# Changing a nanobody against an Enterobacterales heme-binding protein

The target, a heme-binding protein from Enterobacterales: MAKDSDAFSARSTLNDKAALRTVTDLIESTSANPDTTGLAVAIVGVYGELVAFGAHHTCPPLPRLLAQRKAYTALMLRRSTRLVSEEVQRGSLTLGVLNDAQLLPMPGGMPIRLQGRVVGAIGISGLPVEQDIALAEYWAERFG

The starting binder, a nanobody: EVQLVESGGGLVQAGGSLRLSCVASGISQLTPRMAWYRQPPGNERDWVATIIFNLKFYADSVKGRFTVSRDNAKNTLYLQMNSLEPEDTATYYCWDHKHKIWGQGTLVTVSS

Backbone model:
Amino acid sequence: MAKDSDAFSARSTLNDKAALRTVTDLIESTSANPDTTGLAVAIVGVYGELVAFGAHHTCPPLPRLLAQRKAYTALMLRRSTRLVSEEVQRGSLTLGVLNDAQLLPMPGGMPIRLQGRVVGAIGISGLPVEQDIALAEYWAERFG
Amino acid sequence: EVQLVESGGGLVQAGGSLRLSCVASGISQLTPRMAWYRQPPGNERDWVATIIFNLKFYADSVKGRFTVSRDNAKNTLYLQMNSLEPEDTATYYCWDHKHKIWGQGTLVTVSS
Repeated sequence: MAKDSDAFSARSTLNDKAALRTVTDLIESTSANPDTTGLAVAIVGVYGELVAFGAHHTCPPLPRLLAQRKAYTALMLRRSTRLVSEEVQRGSLTLGVLNDAQLLPMPGGMPIRLQGRVVGAIGISGLPVEQDIALAEYWAERFG
Repeated sequence: EVQLVESGGGLVQAGGSLRLSCVASGISQLTPRMAWYRQPPGNERDWVATIIFNLKFYADSVKGRFTVSRDNAKNTLYLQMNSLEPEDTATYYCWDHKHKIWGQGTLVTVSS
């Protein structure tokens, strides 16, 4: 017999329009500074699916891929990829045993939380690492 | 001890311009993430603009009219406000995210 209504509770999902707006705002911030190379930004949903992606036209090919892997990694491991990178470096996490080639211990990915619950993640690549981290943290906070 | 002091507020006619300053003391340079907020009379404090290093983000209501900038040599954050509207009337506050501190505010009044 079906359980009570709690078995069918609506899951929190990312608003796709808000995700696309975030990507647009990030790209526009780079366009307003002609002395910077462009960034790439990816937002994934609760199952790791790509919800939004964009890149400044000056962004090289590699950061476009890295942004997506950073978002994926932050979602799957439920913490910032800066923290993941530190755990790998000190040996408290070995990614190889997870057998997922998409995982990337590179700073710039951040989970998006709603009331403590991970509902997605954002990944940013193409800027100096400190800026990738700061932007991912800022927009993850604002998104939730 | 880090302190923020805003200045540059005043009375201005609609369509006019003002530049607000926020001088930081007690640190050698501004921290990477700084912001401007405003509190209209009788209302909650609203976000206006954020600067992260040199990347700038704005609330929809001020995009294209306001510009946030920093001068690290003077430990000063700026808000250039153009094409002011009566709805911009508020006390404007500077925010340092790292230290979790506000300035005292500077009042901007835009008359029609």

Everything said here about structures and binding outcomes was computed, not measured. Residues are numbered sequentially along each chain, without an antibody numbering scheme.

Let's begin with the site, which was mostly helical. The target offered hydrophobic and aromatic side chains at Leu26, Leu135, Tyr138 and Trp139, alongside polar Ser29 and Gln131 and charged Arg21, Asp25, Glu130, Glu141 and Arg142. The nanobody met them mainly through its second binding loop, CDR2, with help from CDR1 and the framework.

A script chose the changes, all in the binder. Each design was built on, and compared with, the best so far, which we'll call the baseline.

## Ile52Trp

In CDR2, Ile52 rested against the target's Tyr138. Under Ile52Trp, the predicted interface became far weaker. The binder could not be placed reliably, so there were no new contacts to interpret. Perhaps the bulky indole did not fit.

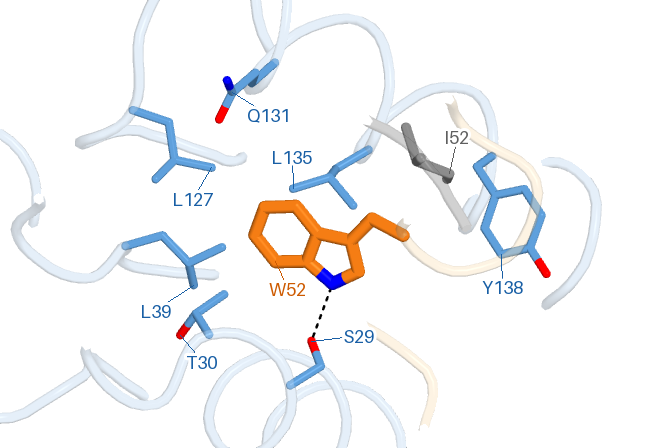
Ile52Trp is shown with the old side chain gray, the new one orange, and target residues, including Leu135 and Tyr138, blue. The close-ups each come from a single predicted structure, whose polar contacts are dashed; the text follows the consensus of the predictions, so the two can differ.

## Arg33His

Over in CDR1, Arg33 lay against the target's Tyr138 and formed a salt bridge with Glu141. The computed consequence of Arg33His was greatly weakened binding, with no dependable pose. Histidine is shorter and usually neutral, so it probably could not replace that bridge.

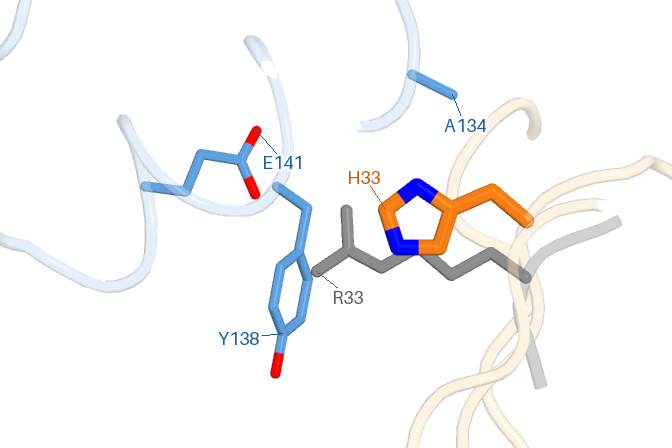
Arg33His is shown with target residues Ala134, Tyr138 and Glu141.

## Phe57Trp

Phe57, in CDR2, touched the target's Leu26, Ser29, Leu135, Tyr138 and Trp139. All told, the Phe57Trp variant was predicted to bind more weakly. Tryptophan kept Ser29, Leu135 and Trp139 but lost Leu26 and Tyr138, suggesting that the larger ring sat less snugly. The starting design remained the baseline.

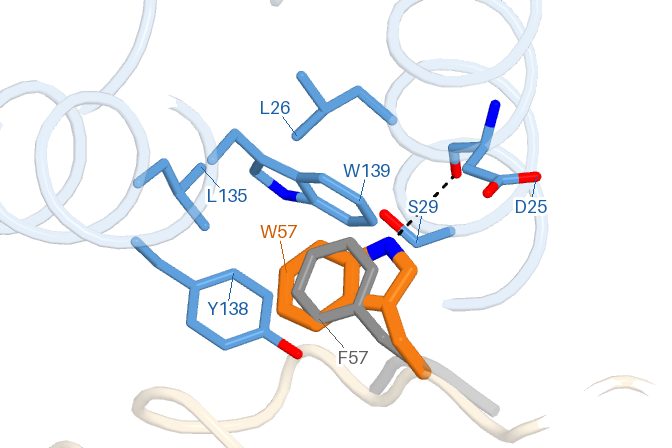
Phe57Trp appears among target residues including Leu26, Leu135, Tyr138 and Trp139.

## Phe53Tyr/Asn54Gln

In CDR2, Phe53 contacted the target's Glu130 and Gln131, while its neighbor Asn54 only grazed the target's Asn33. Once Phe53Tyr/Asn54Gln was introduced, the modelled interaction strengthened, and this design became the baseline.

Tyr53 lay against Gln131 alone, and Gln54 made fuller contact with Asn33. Glutamine's extra reach may have helped, as may a tyrosine hydroxyl in polar surroundings. Because the changes came together, we cannot credit either individually.

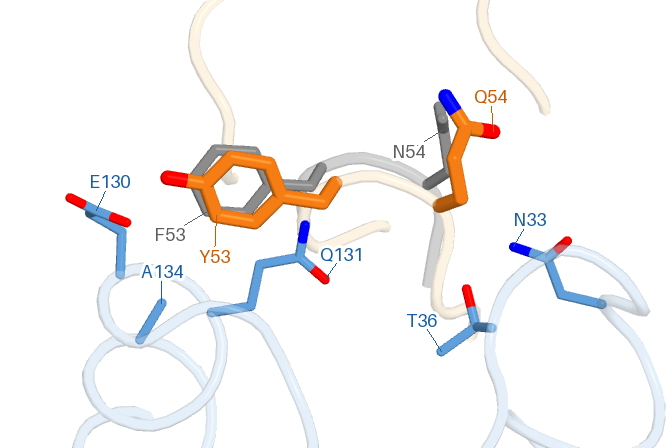
Phe53Tyr/Asn54Gln is shown with target residues including Asn33, Glu130 and Gln131.

## Ile52Ala

In this baseline, Ile52 touched the target's Leu135 as well as Tyr138. Ile52Ala rendered the binder far less potent in the prediction, and its placement became uncertain. A lone methyl group probably left too little side chain to cover that hydrophobic surface.

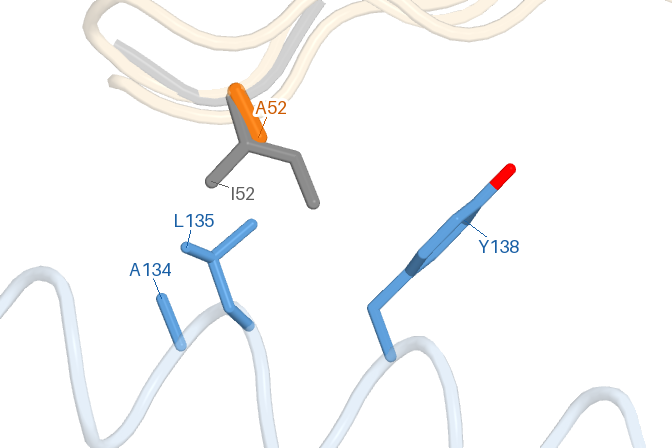
Ile52Ala is laid onto the earlier design's pose beside target residues Ala134, Leu135 and Tyr138.

## Tyr53Asp

The binder's Tyr53 leaned on the target's Gln131. Under Tyr53Asp, the computed interface became much weaker, and no trustworthy arrangement emerged. Aspartate removed the ring and would have brought negative charge near the target's Glu130. Either could have hurt.

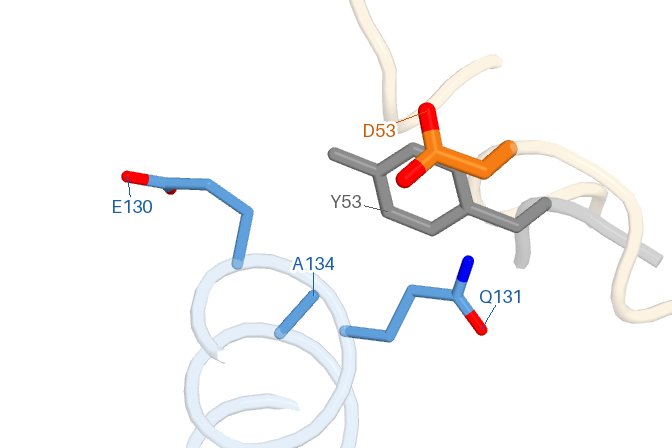
Tyr53Asp appears with target residues Glu130, Gln131 and Ala134.

## Phe57Val

Phe57 now reached the target's Asp25 in addition to Leu26, Ser29, Leu135, Tyr138 and Trp139. The predicted consequence of Phe57Val was sharply weakened binding. The binder's position was unresolved, but a short, branched side chain seemed unlikely to span the patch that the ring had covered.

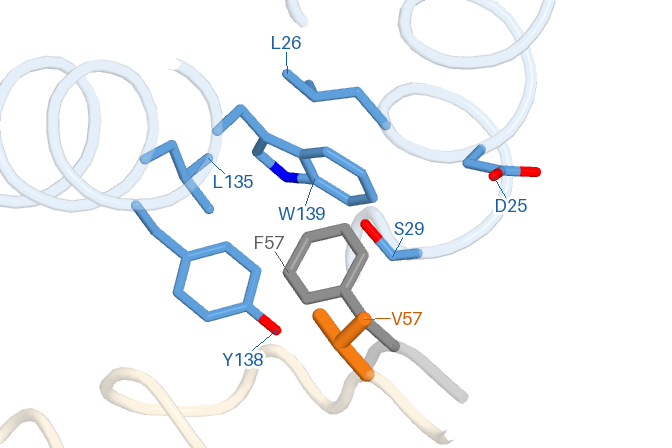
Phe57Val is shown among target residues including Asp25, Leu26, Tyr138 and Trp139.

## Phe57Trp alongside Tyr53 and Gln54

This design replaced the same ring, with those same contacts, by tryptophan. All told, the Phe57Trp variant was expected to bind far more weakly than the baseline.

Trp57 gained a hydrogen bond to the target's Ser29 and kept Leu135 and Trp139, but lost Asp25, Leu26 and Tyr138. Elsewhere, binder Ile52 picked up target Ala134, binder Leu55 left Ser29, and the target's Arg21 lost both its salt bridge with binder Asp60 and its unfavorable proximity to binder Lys63. The larger ring apparently shifted the interface at a cost the gains could not repay.

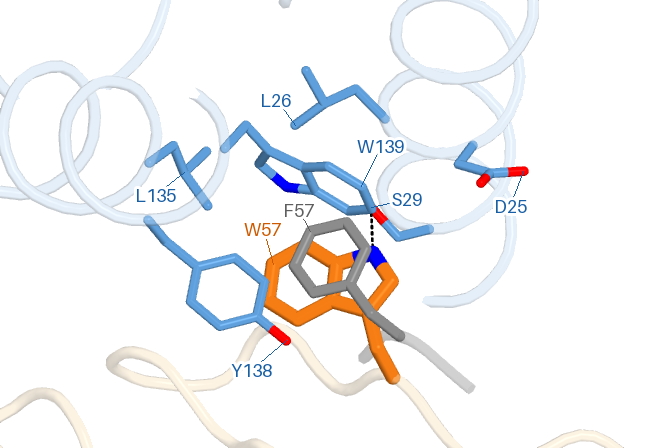
Phe57Trp appears with target residues including Ser29, Leu135 and Trp139.

## Arg33His alongside Tyr53 and Gln54

The binder's Arg33 still touched the target's Tyr138 and paired with Glu141. Once Arg33His was introduced here, the predicted interaction weakened greatly, again without a reliable pose. The changes in CDR2 evidently did not make up for losing arginine.

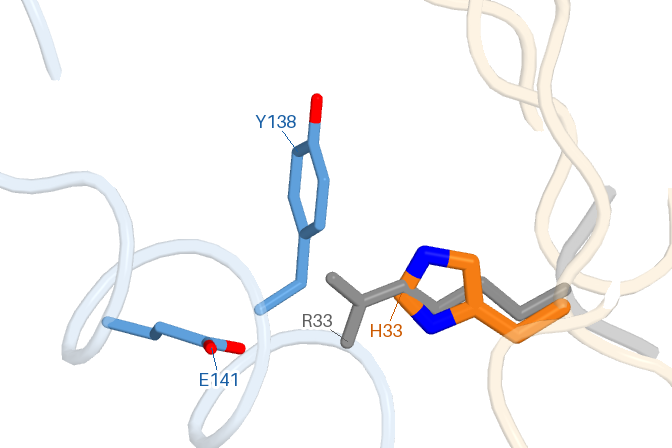
Arg33His is shown beside target residues Tyr138 and Glu141.

## Ile52Thr

Back in CDR2, Ile52 sat against the target's Leu135 and Tyr138. Ile52Thr left the binder with far lower predicted potency and no well-defined placement. Threonine branches as isoleucine does, but it is smaller and polar. Taken with tryptophan and alanine, it suggested a need for a medium-sized hydrophobic side chain.

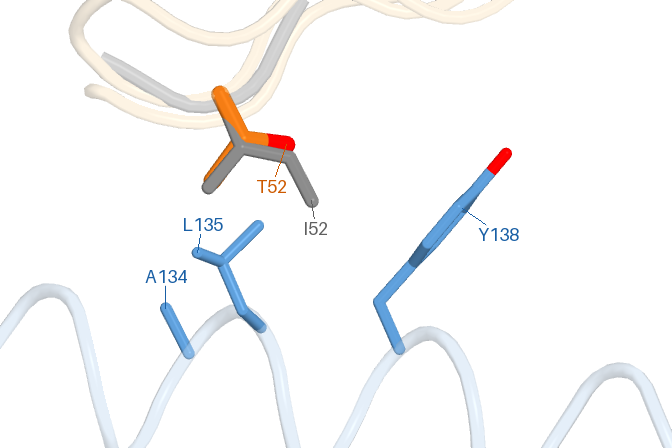
Ile52Thr is laid onto the earlier design's pose with target residues Ala134, Leu135 and Tyr138.

## Arg33Tyr/Tyr53Ser

This design changed both loops, where Arg33 had met the target's Tyr138 and Glu141, and Tyr53 the target's Gln131. Under Arg33Tyr/Tyr53Ser, the modelled interface became far weaker, and its geometry was too uncertain to read. The lost charge, the lost ring at position 53, or both might have been responsible.

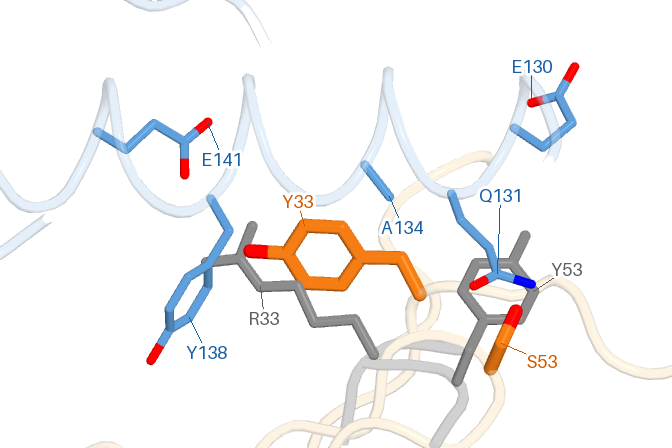
Arg33Tyr/Tyr53Ser appears with target residues including Gln131, Tyr138 and Glu141.

## Arg33Tyr

Here the binder kept Tyr53, and only Arg33, the partner of target Tyr138 and Glu141, changed. The consequence of Arg33Tyr was severely weakened predicted binding, with no credible pose. So this change was damaging even alone. Like histidine, tyrosine probably lacked the positive charge and flexible reach that suited Glu141.

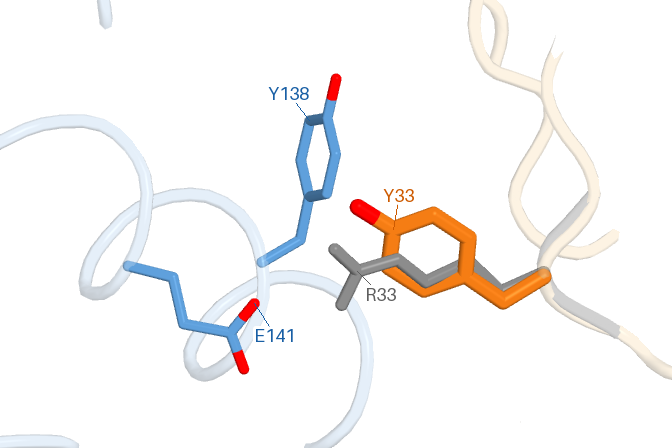
Arg33Tyr is laid onto the earlier design's pose beside target residues Tyr138 and Glu141.

## Leu55Asn

Leu55, in CDR2, rested against the target's Ser29 and Leu135. All told, the Leu55Asn variant was predicted to bind more strongly. It became the baseline, carrying Phe53Tyr/Asn54Gln forward.

Asn55 kept both contacts and added a hydrogen bond to Ser29, while the binder's Ile52 and Tyr53 each gained contact with the target's Ala134. Asparagine resembles leucine in shape, but its amide can pair with a serine hydroxyl. That bond, perhaps with a closer seating of the loop, plausibly explained the gain.

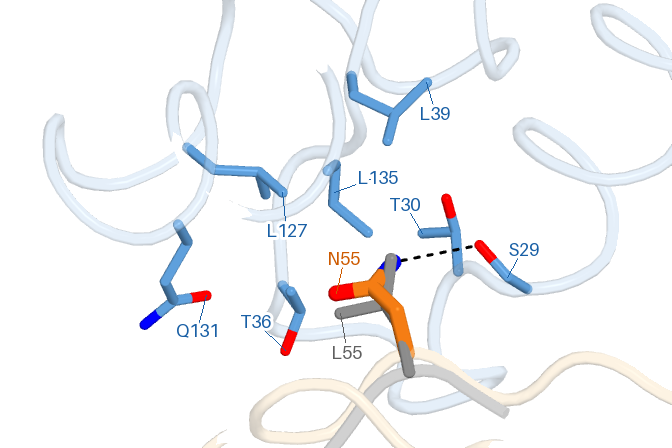
Leu55Asn is shown with target residues including Ser29, Thr30 and Leu135.

## Thr31Ser

Thr31, in CDR1, had no consistent contact with the target. Once Thr31Ser was introduced, the computed interaction persisted essentially unaltered. Serine found no lasting partner either, so the missing methyl probably mattered little. The change was not carried forward.

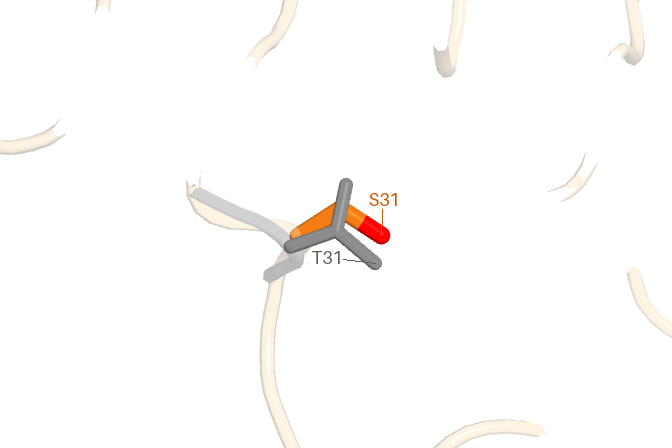
Thr31Ser is shown with no target residue close enough to be drawn.

## Phe57Ile

The binder's Phe57 still spanned the target's Asp25, Leu26, Ser29, Leu135, Tyr138 and Trp139. Phe57Ile was predicted to render the binder less potent than the baseline.

Isoleucine retained only Tyr138 and Trp139. The binder also lost its hydrogen bonds from Thr50 to target Tyr138 and from Asn55 to target Ser29, along with Ile52's contact with target Ala134. Hydrophobicity alone seemed insufficient, and the flat ring may have helped seat its neighbors.

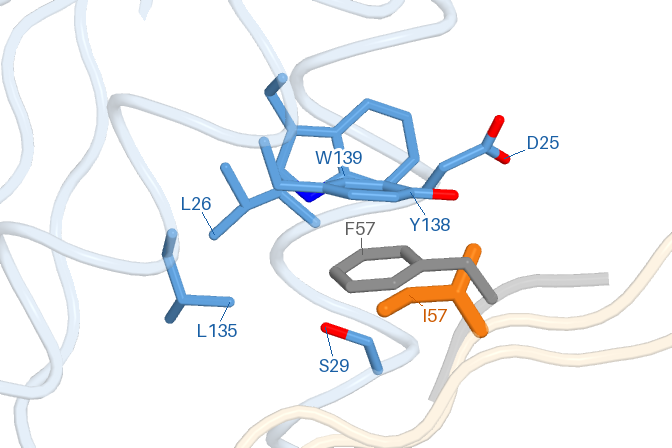
Phe57Ile appears among target residues including Ser29, Tyr138 and Trp139.

## Phe57Met

This design offered methionine to the same target patch that Phe57 covered. Under Phe57Met, the predicted interface became weaker. Methionine reached the target's Ser29, Tyr138 and Trp139 but missed Asp25, Leu26 and Leu135, and binder Thr50 lost its hydrogen bond. A flexible chain apparently could not reproduce the phenyl ring's fit.

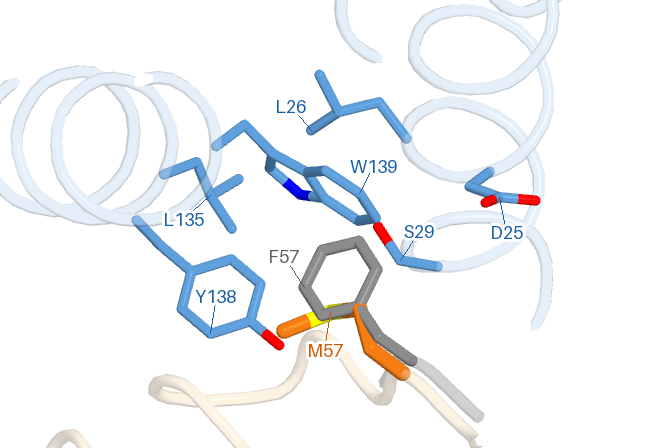
Phe57Met is shown with target residues including Leu26, Ser29, Tyr138 and Trp139.

## Thr50Gln/Lys56Leu

In CDR2, Thr50 touched and hydrogen-bonded to the target's Tyr138, while Lys56 only brushed the target's Ser29. The computed consequence of Thr50Gln/Lys56Leu was greatly weakened binding, so the baseline stood.

Gln50 still touched Tyr138 but made no hydrogen bond to it. Leu56 merely skimmed the target's Ser29 and Ala32, and binder Phe57 lost target Asp25. The missing bond was a plausible cause, although neither change was tried alone.

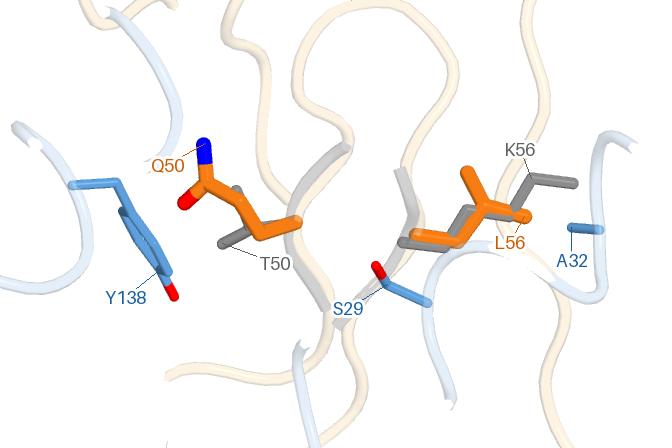
Thr50Gln/Lys56Leu appears with target residues Ser29, Ala32 and Tyr138.

## Phe53Tyr/Asn54Gln/Leu55Asn and what the target wanted

The best design overall carried Phe53Tyr/Asn54Gln/Leu55Asn. It was predicted to bind far better than the start, with moderate confidence in the modelled interface.

Its sequence: EVQLVESGGGLVQAGGSLRLSCVASGISQLTPRMAWYRQPPGNERDWVATIIYQNKFYADSVKGRFTVSRDNAKNTLYLQMNSLEPEDTATYYCWDHKHKIWGQGTLVTVSS

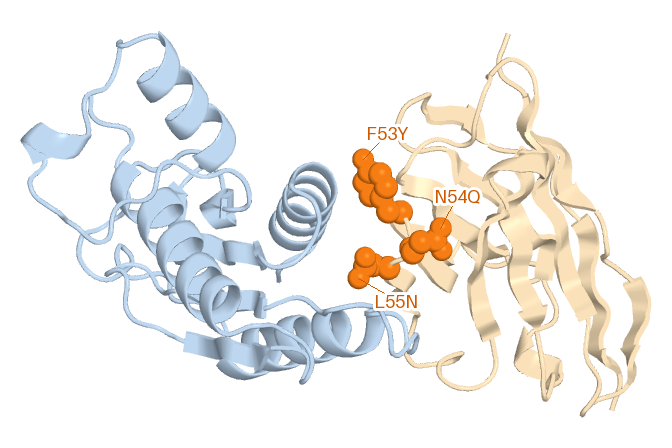
The whole final complex is shown with the target pale blue, the binder pale orange, and the Phe53Tyr/Asn54Gln/Leu55Asn side chains as orange spheres.

So what should we take away? The predictions favored a binder gathered around the target's Tyr138. That meant phenylalanine at binder position 57 to span the hydrophobic patch, isoleucine at 52 for a medium-sized nonpolar fit, and arginine at 33 to pair with target Glu141. They also favored asparagine at 55, hydrogen-bonded to target Ser29, and Tyr53 with Gln54 as a pair, although Gln54 was not among the final design's clear contacts.

The favored design retained Thr50's hydrogen bond to target Tyr138. Its framework placed Trp47 against target Arg142 and Lys63 in a salt bridge with target Asp25, though neither position was varied.

The predictions argued against histidine or tyrosine at binder position 33, bulky, tiny or polar residues at 52, aspartate at 53, the Thr50Gln/Lys56Leu pair, and either a larger ring or a nonaromatic chain at 57. On the whole, they favored keeping the close hydrophobic fit and adding neutral polar groups where the target offered polar neighbors.